# Antibody Fv variants against a bacterial enamine/imine deaminase

Target, a bacterial enamine/imine deaminase: MSKKQAFGASHVPLSPAVRAGDTVYISGQVPMGADGKIVDGGIEVQTAQVLENIKAALALAGASMEDVVKTTIWLEDARDFGRMNAIYATYFPKDPPARTTVESRLMIDIKIEIEAIAYAPQK

Starting Fv, with heavy (HC) and light (LC) chains each numbered sequentially: VH: QVQLVQSGAEVKKPGASVKVSCKAFGYTLTNFFIHWVRQAPGQGLEWVGWIFFSLDLARYAQKFQGRVTMTRDTSISTAYMELSRLRSDDTAVYYCARGRSGFDFGILAYWGQGTMVTVSS VL: DIQMTQSPSSVSASVGDRVTIACQASQSVYDILNWYQQRPGKAPQLLIYKATSLQSGVPSRFSGSGSGTDFTLTINSLQPEDFATYYCQQDYYGELTFGGGTKLEIK

In silico complex, binder last:
């Protein structure tokens, strides 16, 4: 009963969400909209879309944003930090998760990627 | 081109609420932040908050937290700002504004004509 | 909370003069600083974005400079239509902050 459960589908070898007991792991989300394309916009627009995609992936595994205990954020340009935080704060208004933020080249032409880890005991 | 048209002037008593509309003509507001900025008579510009049109996501200046609500109706390309528990020092012209594109979060290239809200006993 | 301090609060000048207006941020905003012109009874109009870039349709007598915390708007050879109030504004920290304004009056 300790086997992992995978949720969602992807065209690359990853699962959007994986539950292992009470812990849910969310693959790095990119600012892809419902049409399957990267949203047209700057860091604020892309941050909002990434966080909506995290919310959707959490829901597949029966978890919510309030269950998130850790995020890791990759920014293409460190100068976007303040503008990213402005949007990020609206998704974690109280008791924000532990966080790592770094500047890095990303695998596609985007400004931001975020992964999340949630603690969500099942009933 | 881009045109933002606001609702007409309002006269309110203290304690009331006001809801100002801002309608975009000639395009949809998808992937844009709509900002609200006010200006009391003879005073400078003061940011009230923004709403992200696509996701109904909003952030308000701390001064207005708990008294302001920003909403939108995507079917008619209209953003709204509602300010409650009005006080005489809320008397101001209220502007809506947006950038040229979703890359221009707070570079306010397009402004509505302004809506005068007067709060008097 | 980021404070934007403009100086001077007002200036008197003549047509043809050169005027400079300063804006200082309480923390670095990098180059994410915009300038607006507001004529009496009108909505503000964007002049300069990202500290130095002229908005389309803005005359070349307007220029912006600076980065970090210290910024300047310069108007060369003032025209009658330039007598207005000018505001700086940051949008780096997710809340927009305007300077207190600089009123440019005819001498």
């Amino acid at each position: 009963m300790s086997k992992k459960q995978a949720f969602g589908a992807s065209h690359v070898p990853l699962s959007p969400a994986v539950r292992a007991g009470d812990t849910v792991y969310i693959s790095g989300q990119v600012p892809m909209g419902a049409d399957g394309k990267i949203v047209d916009g700057g860091i604020e627009v892309q941050t909002a879309q990434v966080l909506e995609n995290i919310k959707a992936a959490l829901a597949l595994a029966g978890a919510s944003m309030e269950d998130v205990v850790k995020t890791t954020i990759w920014l293409e340009d460190a100068r976007d930090f303040g503008r990213m935080n402005a949007i990020y704060a609206t998704y974690f208004p109280k008791d924000p998760p532990a966080r790592t933020t770094v500047e890095s080249r990303l695998m596609i032409d985007i400004k931001i990627e975020i992964e999340a880890i949630a603690y969500a005991p099942q009933k | 081109q881009v045109q933002l048209v606001q609702s007409g002037a309002e006269v309110k008593k203290p304690g009331a609420s006001v809801k100002v509309s801002c309608k975009a003509f000639g395009y949809t507001l998808t992937n844009f932040f709509i900002h609200w900025v006010r200006q009391a008579p003879g005073q400078g510009l003061e940011w009230v908050g923004w709403i992200f049109f696509s996701l109904d996501l909003a952030r308000y200046a701390q001064k207005f937290q708990g008294r302001v609500t920003m909403t939108r109706d995507t079917s008619i390309s209209t953003a709204y700002m509602e300010l409650s528990r009005l006080r005489s020092d809320d008397t101001a012209v209220y502007y809506c504004a947006r950038g040229r594109s979703g890359f221009d979060f707070g570079i306010l290239a397009y402004w509505g004509q302004g809506t005068m809200v007067t709060v008097s006993s | 909370d980021i404070q934007m301090t403009q100086s001077p609060s007002s200036v008197s000048a003549s047509v043809g003069d050169r005027v400079t207006i300063a804006c200082q941020a309480s923390q670095s905003v990098y180059d994410i600083l915009n300038w607006y012109q507001q004529r009496p009874g009108k909505a503000p109009q964007l002049l300069i974005y990202k500290a130095t870039s002229l908005q389309s349709g803005v005359p070349s007598r307007f220029s912006g400079s600076g980065s970090g915390t210290d910024f300047t708007l310069t108007i060369n050879s003032l025209q009658p239509e330039d007598f207005a109030t000018y505001y700086c504004q940051q949008d780096y920290y997710g809340e927009l902050t305007f300077g207190g304004g600089t009123k440019l009056e005819i001498k």

All structures, and all verdicts on whether a substitution helped, hurt or left binding unchanged, were computed rather than measured.

## Step 1: HC F52L

HC F52L, in CDR-H2, was predicted to strengthen binding and was carried forward into the parent, the best design so far. HC Phe52 had rested against Val45 and Ala48 on a target helix, whereas leucine only grazed them. Elsewhere, HC Asn31 gained a hydrogen bond to the backbone of target Asp40. The smaller side chain may have let the neighbouring loop settle closer to the target.

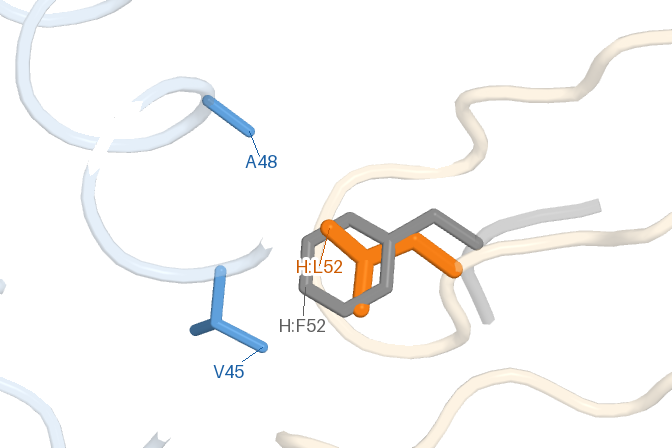
HC F52L, with the old side chain in gray, the new one in orange, and target Val45 and Ala48 in blue. These views use one predicted model apiece and draw its polar contacts as dashes; the discussion ignores those that don't recur across predictions.

## Step 2: HC F103E

With HC F103E, in CDR-H3, predicted affinity decreased sharply, and the parent was kept. HC Phe103 had lain across the target loop formed by Asp40, Gly41 and Gly42, but the glutamate variant could not be placed reliably. Glycines leave their backbone exposed to a flat ring, so losing that cover while bringing a negative charge toward target Asp40 was plausibly costly in this parent.

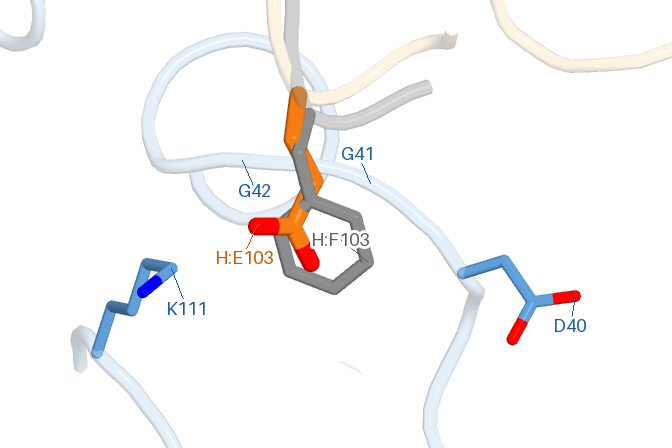
HC F103E beside target Asp40, Gly41, Gly42 and Lys111.

## Step 3: HC F103S

HC F103S came out far behind in the prediction and was dropped. No dependable model of the complex emerged. Because serine is small and neutral, charge repulsion could not explain both results at this position, which suggested that this parent relied on the ring's contact with the target loop.

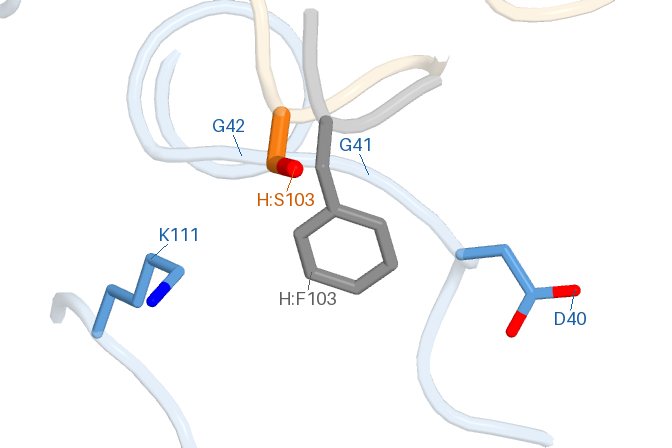
HC F103S with target Asp40, Gly41, Gly42 and Lys111.

## Step 4: HC G102N, F103S and F105Y

Together, the CDR-H3 substitutions HC G102N, F103S and F105Y were predicted to weaken binding greatly, leaving the parent unchanged. HC Gly102 had shared a main-chain hydrogen bond with target Gly42, HC Phe103 had covered the same loop, and HC Phe105 had leaned on target Glu44. The variant's binding geometry was uncertain. Since HC F103S was already very damaging alone, little could be inferred about the other two substitutions.

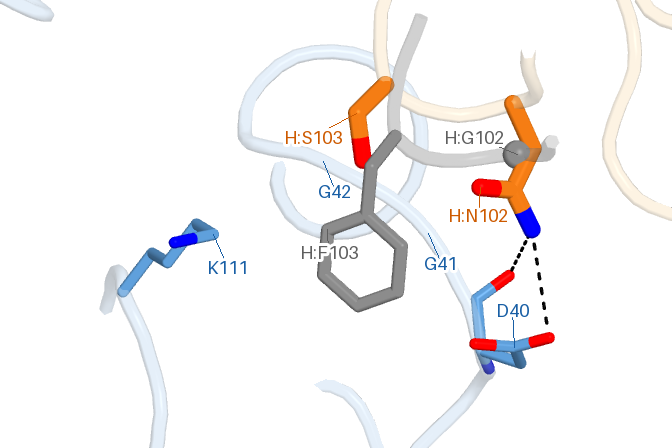
HC G102N and F103S near target Asp40, Gly41, Gly42 and Lys111.

## Step 5: HC F33K, HC L57V and LC Y92M

Combining HC F33K, HC L57V and LC Y92M caused a large decrease in predicted affinity, and none was retained. In the parent, HC Phe33 met target Glu44 and Ile87, and HC Leu57 met target Thr90 and Tyr91. LC Tyr92 lay against target Gly82 and Arg83, hydrogen bonding to the glycine's backbone. The variant had no trustworthy placement. Removing two rings and shortening a leucine probably stripped away too much contact, though no single substitution could be blamed.

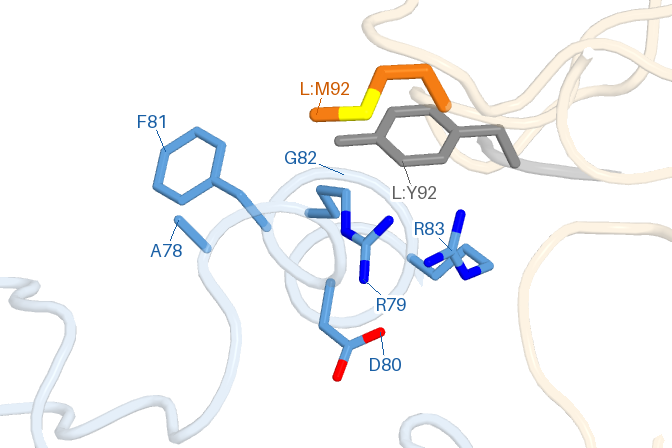
LC Y92M alongside the target segment from Ala78 to Arg83.

## Step 6: HC F103E and LC I32D

The pair HC F103E and LC I32D came out ahead in the prediction and gave the new parent. HC Glu103 kept only light contact with target Gly41 and Gly42. In CDR-L1, LC Ile32 had lacked a consistent partner, while aspartate just reached target Arg83. LC Lys50 also now sat near that arginine, an unfavorable pairing of positive charges.

This variant differed from that of step 2 only by LC I32D, so the aspartate made the difference when HC Glu103 was present. Attraction to target Arg83 may have provided an alternative anchor, although the faint contact did not fully explain so large a reversal.

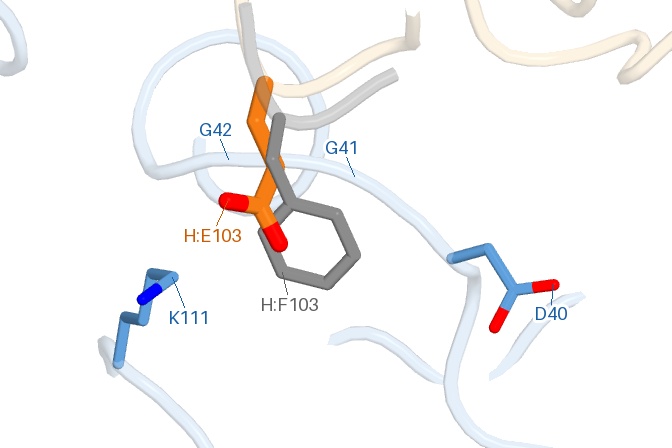
HC F103E shown with target Asp40, Gly41, Gly42 and Lys111.

## Step 7: HC L52I, HC F105N and LC K50S

HC L52I, HC F105N and LC K50S were jointly predicted to weaken binding and were set aside. HC Ile52 brushed target Ile87 instead of Val45 and Ala48, HC Asn105 retained little of the ring's contact with target Glu44, and HC Leu55 lost touch with target Glu52.

On the other chain, LC Ser50 removed the positive charge near target Arg83, LC Asp31 gained a salt bridge to target Arg79, and LC Tyr92 also met Arg79. HC Arg59 settled against target Ala86 as well. The losses apparently outweighed these gains.

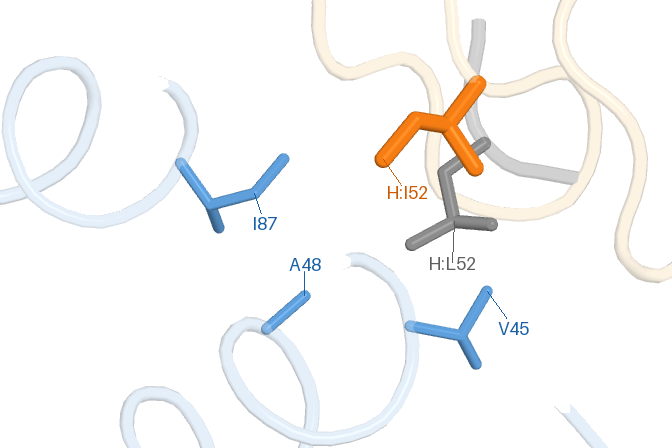
HC L52I among target Val45, Ala48 and Ile87.

## Step 8: HC W50M and L57V

Predicted affinity fell steeply with HC W50M and L57V, both in CDR-H2, so the parent stood. HC Trp50 had pressed against target Ile87, and HC Leu57 against target Thr90 and Tyr91. The variant's position on the target was unresolved. Both replacements were hydrophobic but smaller, suggesting that this helical surface needed size and shape as well as nonpolar character.

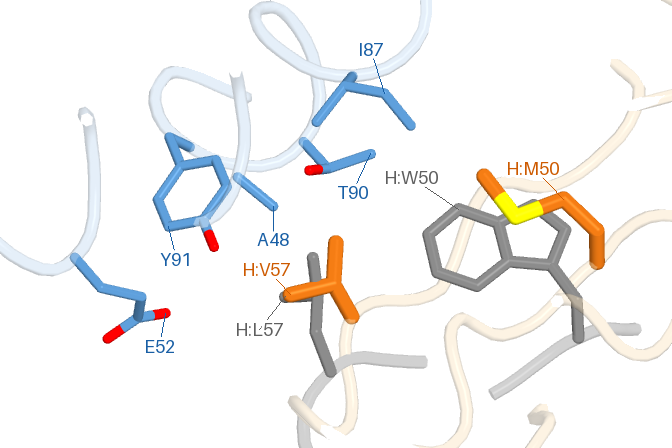
HC W50M and L57V with target Ala48, Glu52, Ile87, Thr90 and Tyr91.

## Step 9: LC Y93V

LC Y93V, in CDR-L3, finished far behind the parent in the prediction and was discarded. LC Tyr93 had only skimmed target Ala86, yet the valine variant yielded no convincing complex. Direct contacts did not explain this. The tyrosine may have supported the shape of its own loop.

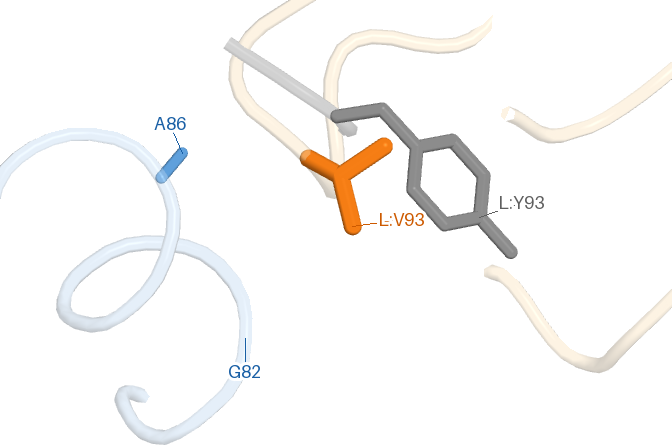
LC Y93V near target Gly82 and Ala86.

## Step 10: HC N31R, L57F and R59T

HC N31R, L57F and R59T were predicted to weaken binding severely and were not adopted. HC Asn31 had fitted against target Asp40 and Val45 while hydrogen bonding to the Asp40 backbone. HC Arg59 had bonded to the backbone of target Ala86, and HC Leu57 had contacted target Thr90 and Tyr91. With no reliable structure for the variant, lost hydrogen bonds and crowding by the two larger side chains both remained possible causes.

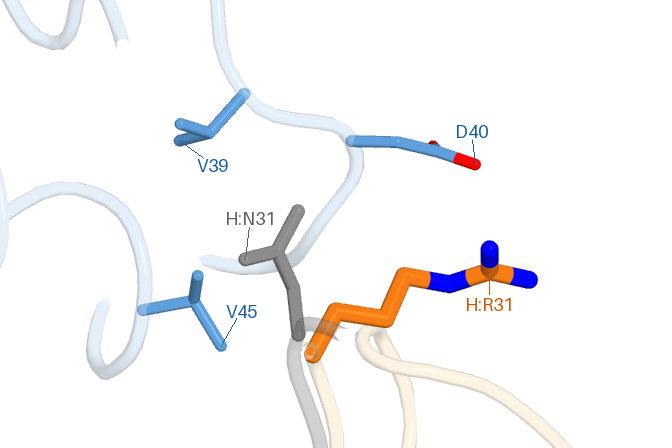
HC N31R beside target Val39, Asp40 and Val45.

## Step 11: HC N31I, LC Y92L and LC G94I

After HC N31I, LC Y92L and LC G94I, predicted affinity was much lower, and the parent was retained. The new contacts could not be assigned with confidence. An isoleucine side chain cannot reproduce the hydrogen bonding of HC Asn31, which had engaged target Asp40. Leucine lacks the ring that LC Tyr92 had laid on target Gly82 and Arg83, and bulk in place of LC Gly94 may have crowded target Ala86. These possible effects were not separated.

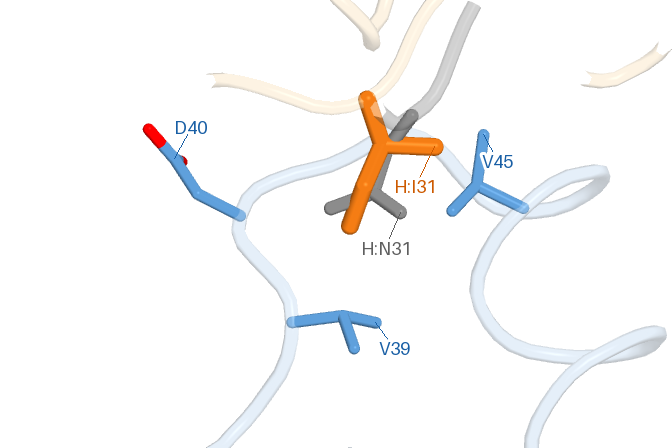
HC N31I with target Val39, Asp40 and Val45.

## Step 12: HC G102V

HC G102V increased predicted affinity and became part of the parent. HC Gly102 had offered a main-chain hydrogen bond to target Gly42, whereas valine nestled against target Asp40 and Gly41. The added side chain may have restored some of the loop coverage once supplied by HC Phe103.

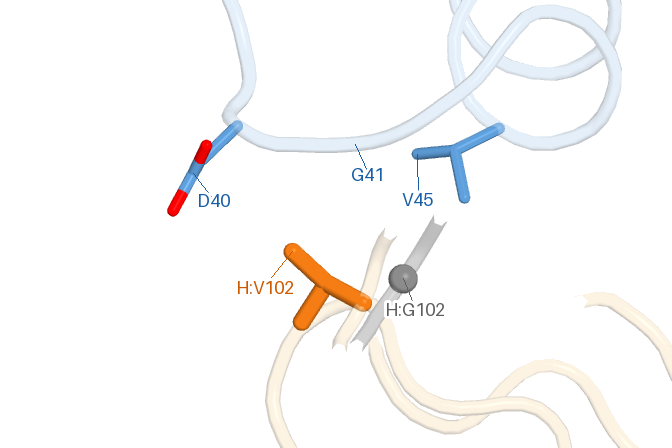
HC G102V next to target Asp40, Gly41 and Val45.

## Step 13: HC D56G, A58T and V102T

As a set, HC D56G, A58T and V102T were predicted to strengthen binding, and all were carried forward. HC Thr102 hydrogen bonded to both the backbone and side chain of target Asp40, and the main-chain bond to target Gly42 returned. Threonine resembles valine in shape but carries a hydroxyl, which plausibly suited this polar loop.

HC Thr58 made a glancing contact with target Thr90 that alanine had lacked, while HC position 56 had no consistent target contact before or after. The hydrogen bonds offered the most visible explanation, but no substitution was tested alone.

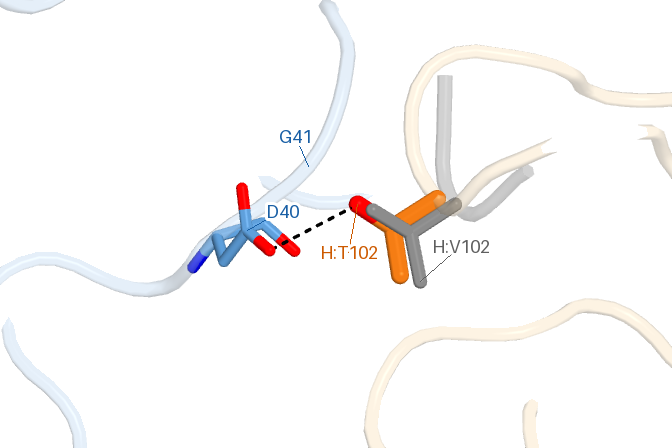
HC V102T beside target Asp40 and Gly41.

## Step 14: HC L52I

HC L52I, this time alone, came out behind in the prediction, so the parent kept leucine. HC Leu52 had lightly contacted target Val45 and Ala48, while isoleucine grazed only Ala48. HC Leu55 lost its contact with target Glu52, as in step 7, and HC Leu57 parted from target Thr90. Branching closer to the backbone may have shifted CDR-H2 and loosened these neighbours.

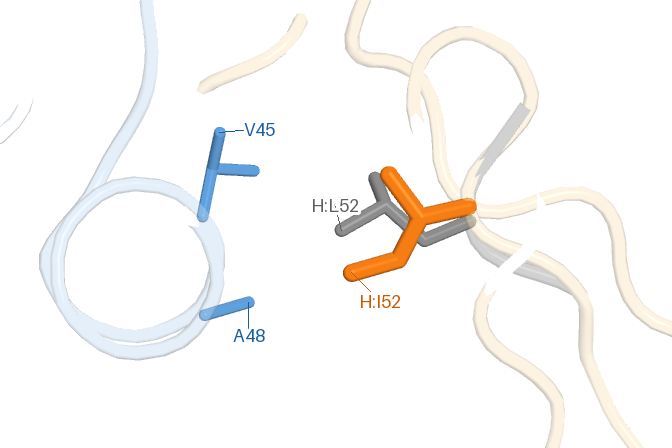
HC L52I with target Val45 and Ala48.

## The resulting design

The best design overall came from step 13. It carried HC F52L, D56G, A58T, G102T and F103E with LC I32D, and came out far ahead of the starting Fv in the prediction, with a confidently modelled interface.

Final sequence: VH: QVQLVQSGAEVKKPGASVKVSCKAFGYTLTNFFIHWVRQAPGQGLEWVGWILFSLGLTRYAQKFQGRVTMTRDTSISTAYMELSRLRSDDTAVYYCARGRSTEDFGILAYWGQGTMVTVSS VL: DIQMTQSPSSVSASVGDRVTIACQASQSVYDDLNWYQQRPGKAPQLLIYKATSLQSGVPSRFSGSGSGTDFTLTINSLQPEDFATYYCQQDYYGELTFGGGTKLEIK

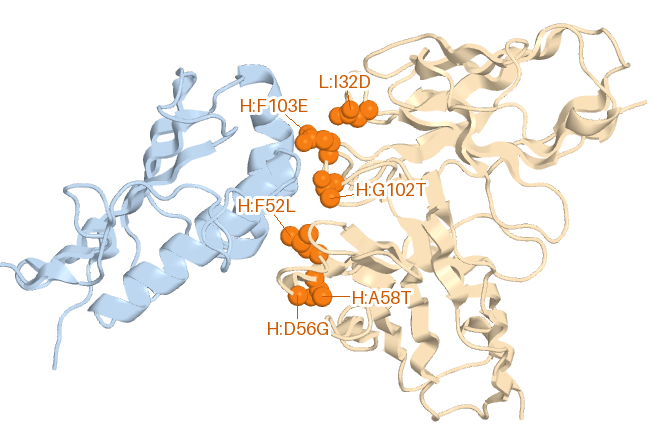
The whole final complex, with the target in pale blue, the binder in pale orange and side chains that differ from the start as orange spheres.

## What this target wants from a binder

At the target's Asp40 to Gly42 loop, the predictions favored compact hydrogen-bonding side chains, namely HC Asn31 and Thr102. Across the helices, they favored hydrophobic cover: HC Phe33 and Phe105 around target Glu44, HC Trp50 on target Ile87, HC Leu55 on target Ala48, Gln49 and Glu52, and HC Leu57 on target Thr90 and Tyr91. HC Arg59 added a hydrogen bond to the target's Ala86 backbone.

Target Arg83 was best met by acidic and aromatic side chains, with salt bridges from LC Asp32 and Asp91 and contact from LC Tyr92. In the final model, HC Glu103 formed a salt bridge with target Lys111, despite lying near the like charge of target Asp40.

The predictions argued against phenylalanine or isoleucine in place of HC Leu52, valine in place of LC Tyr93, and giving up HC Phe103 without LC Asp32 present. Combinations that removed the other interface rings also fared poorly, although their individual costs remained unknown.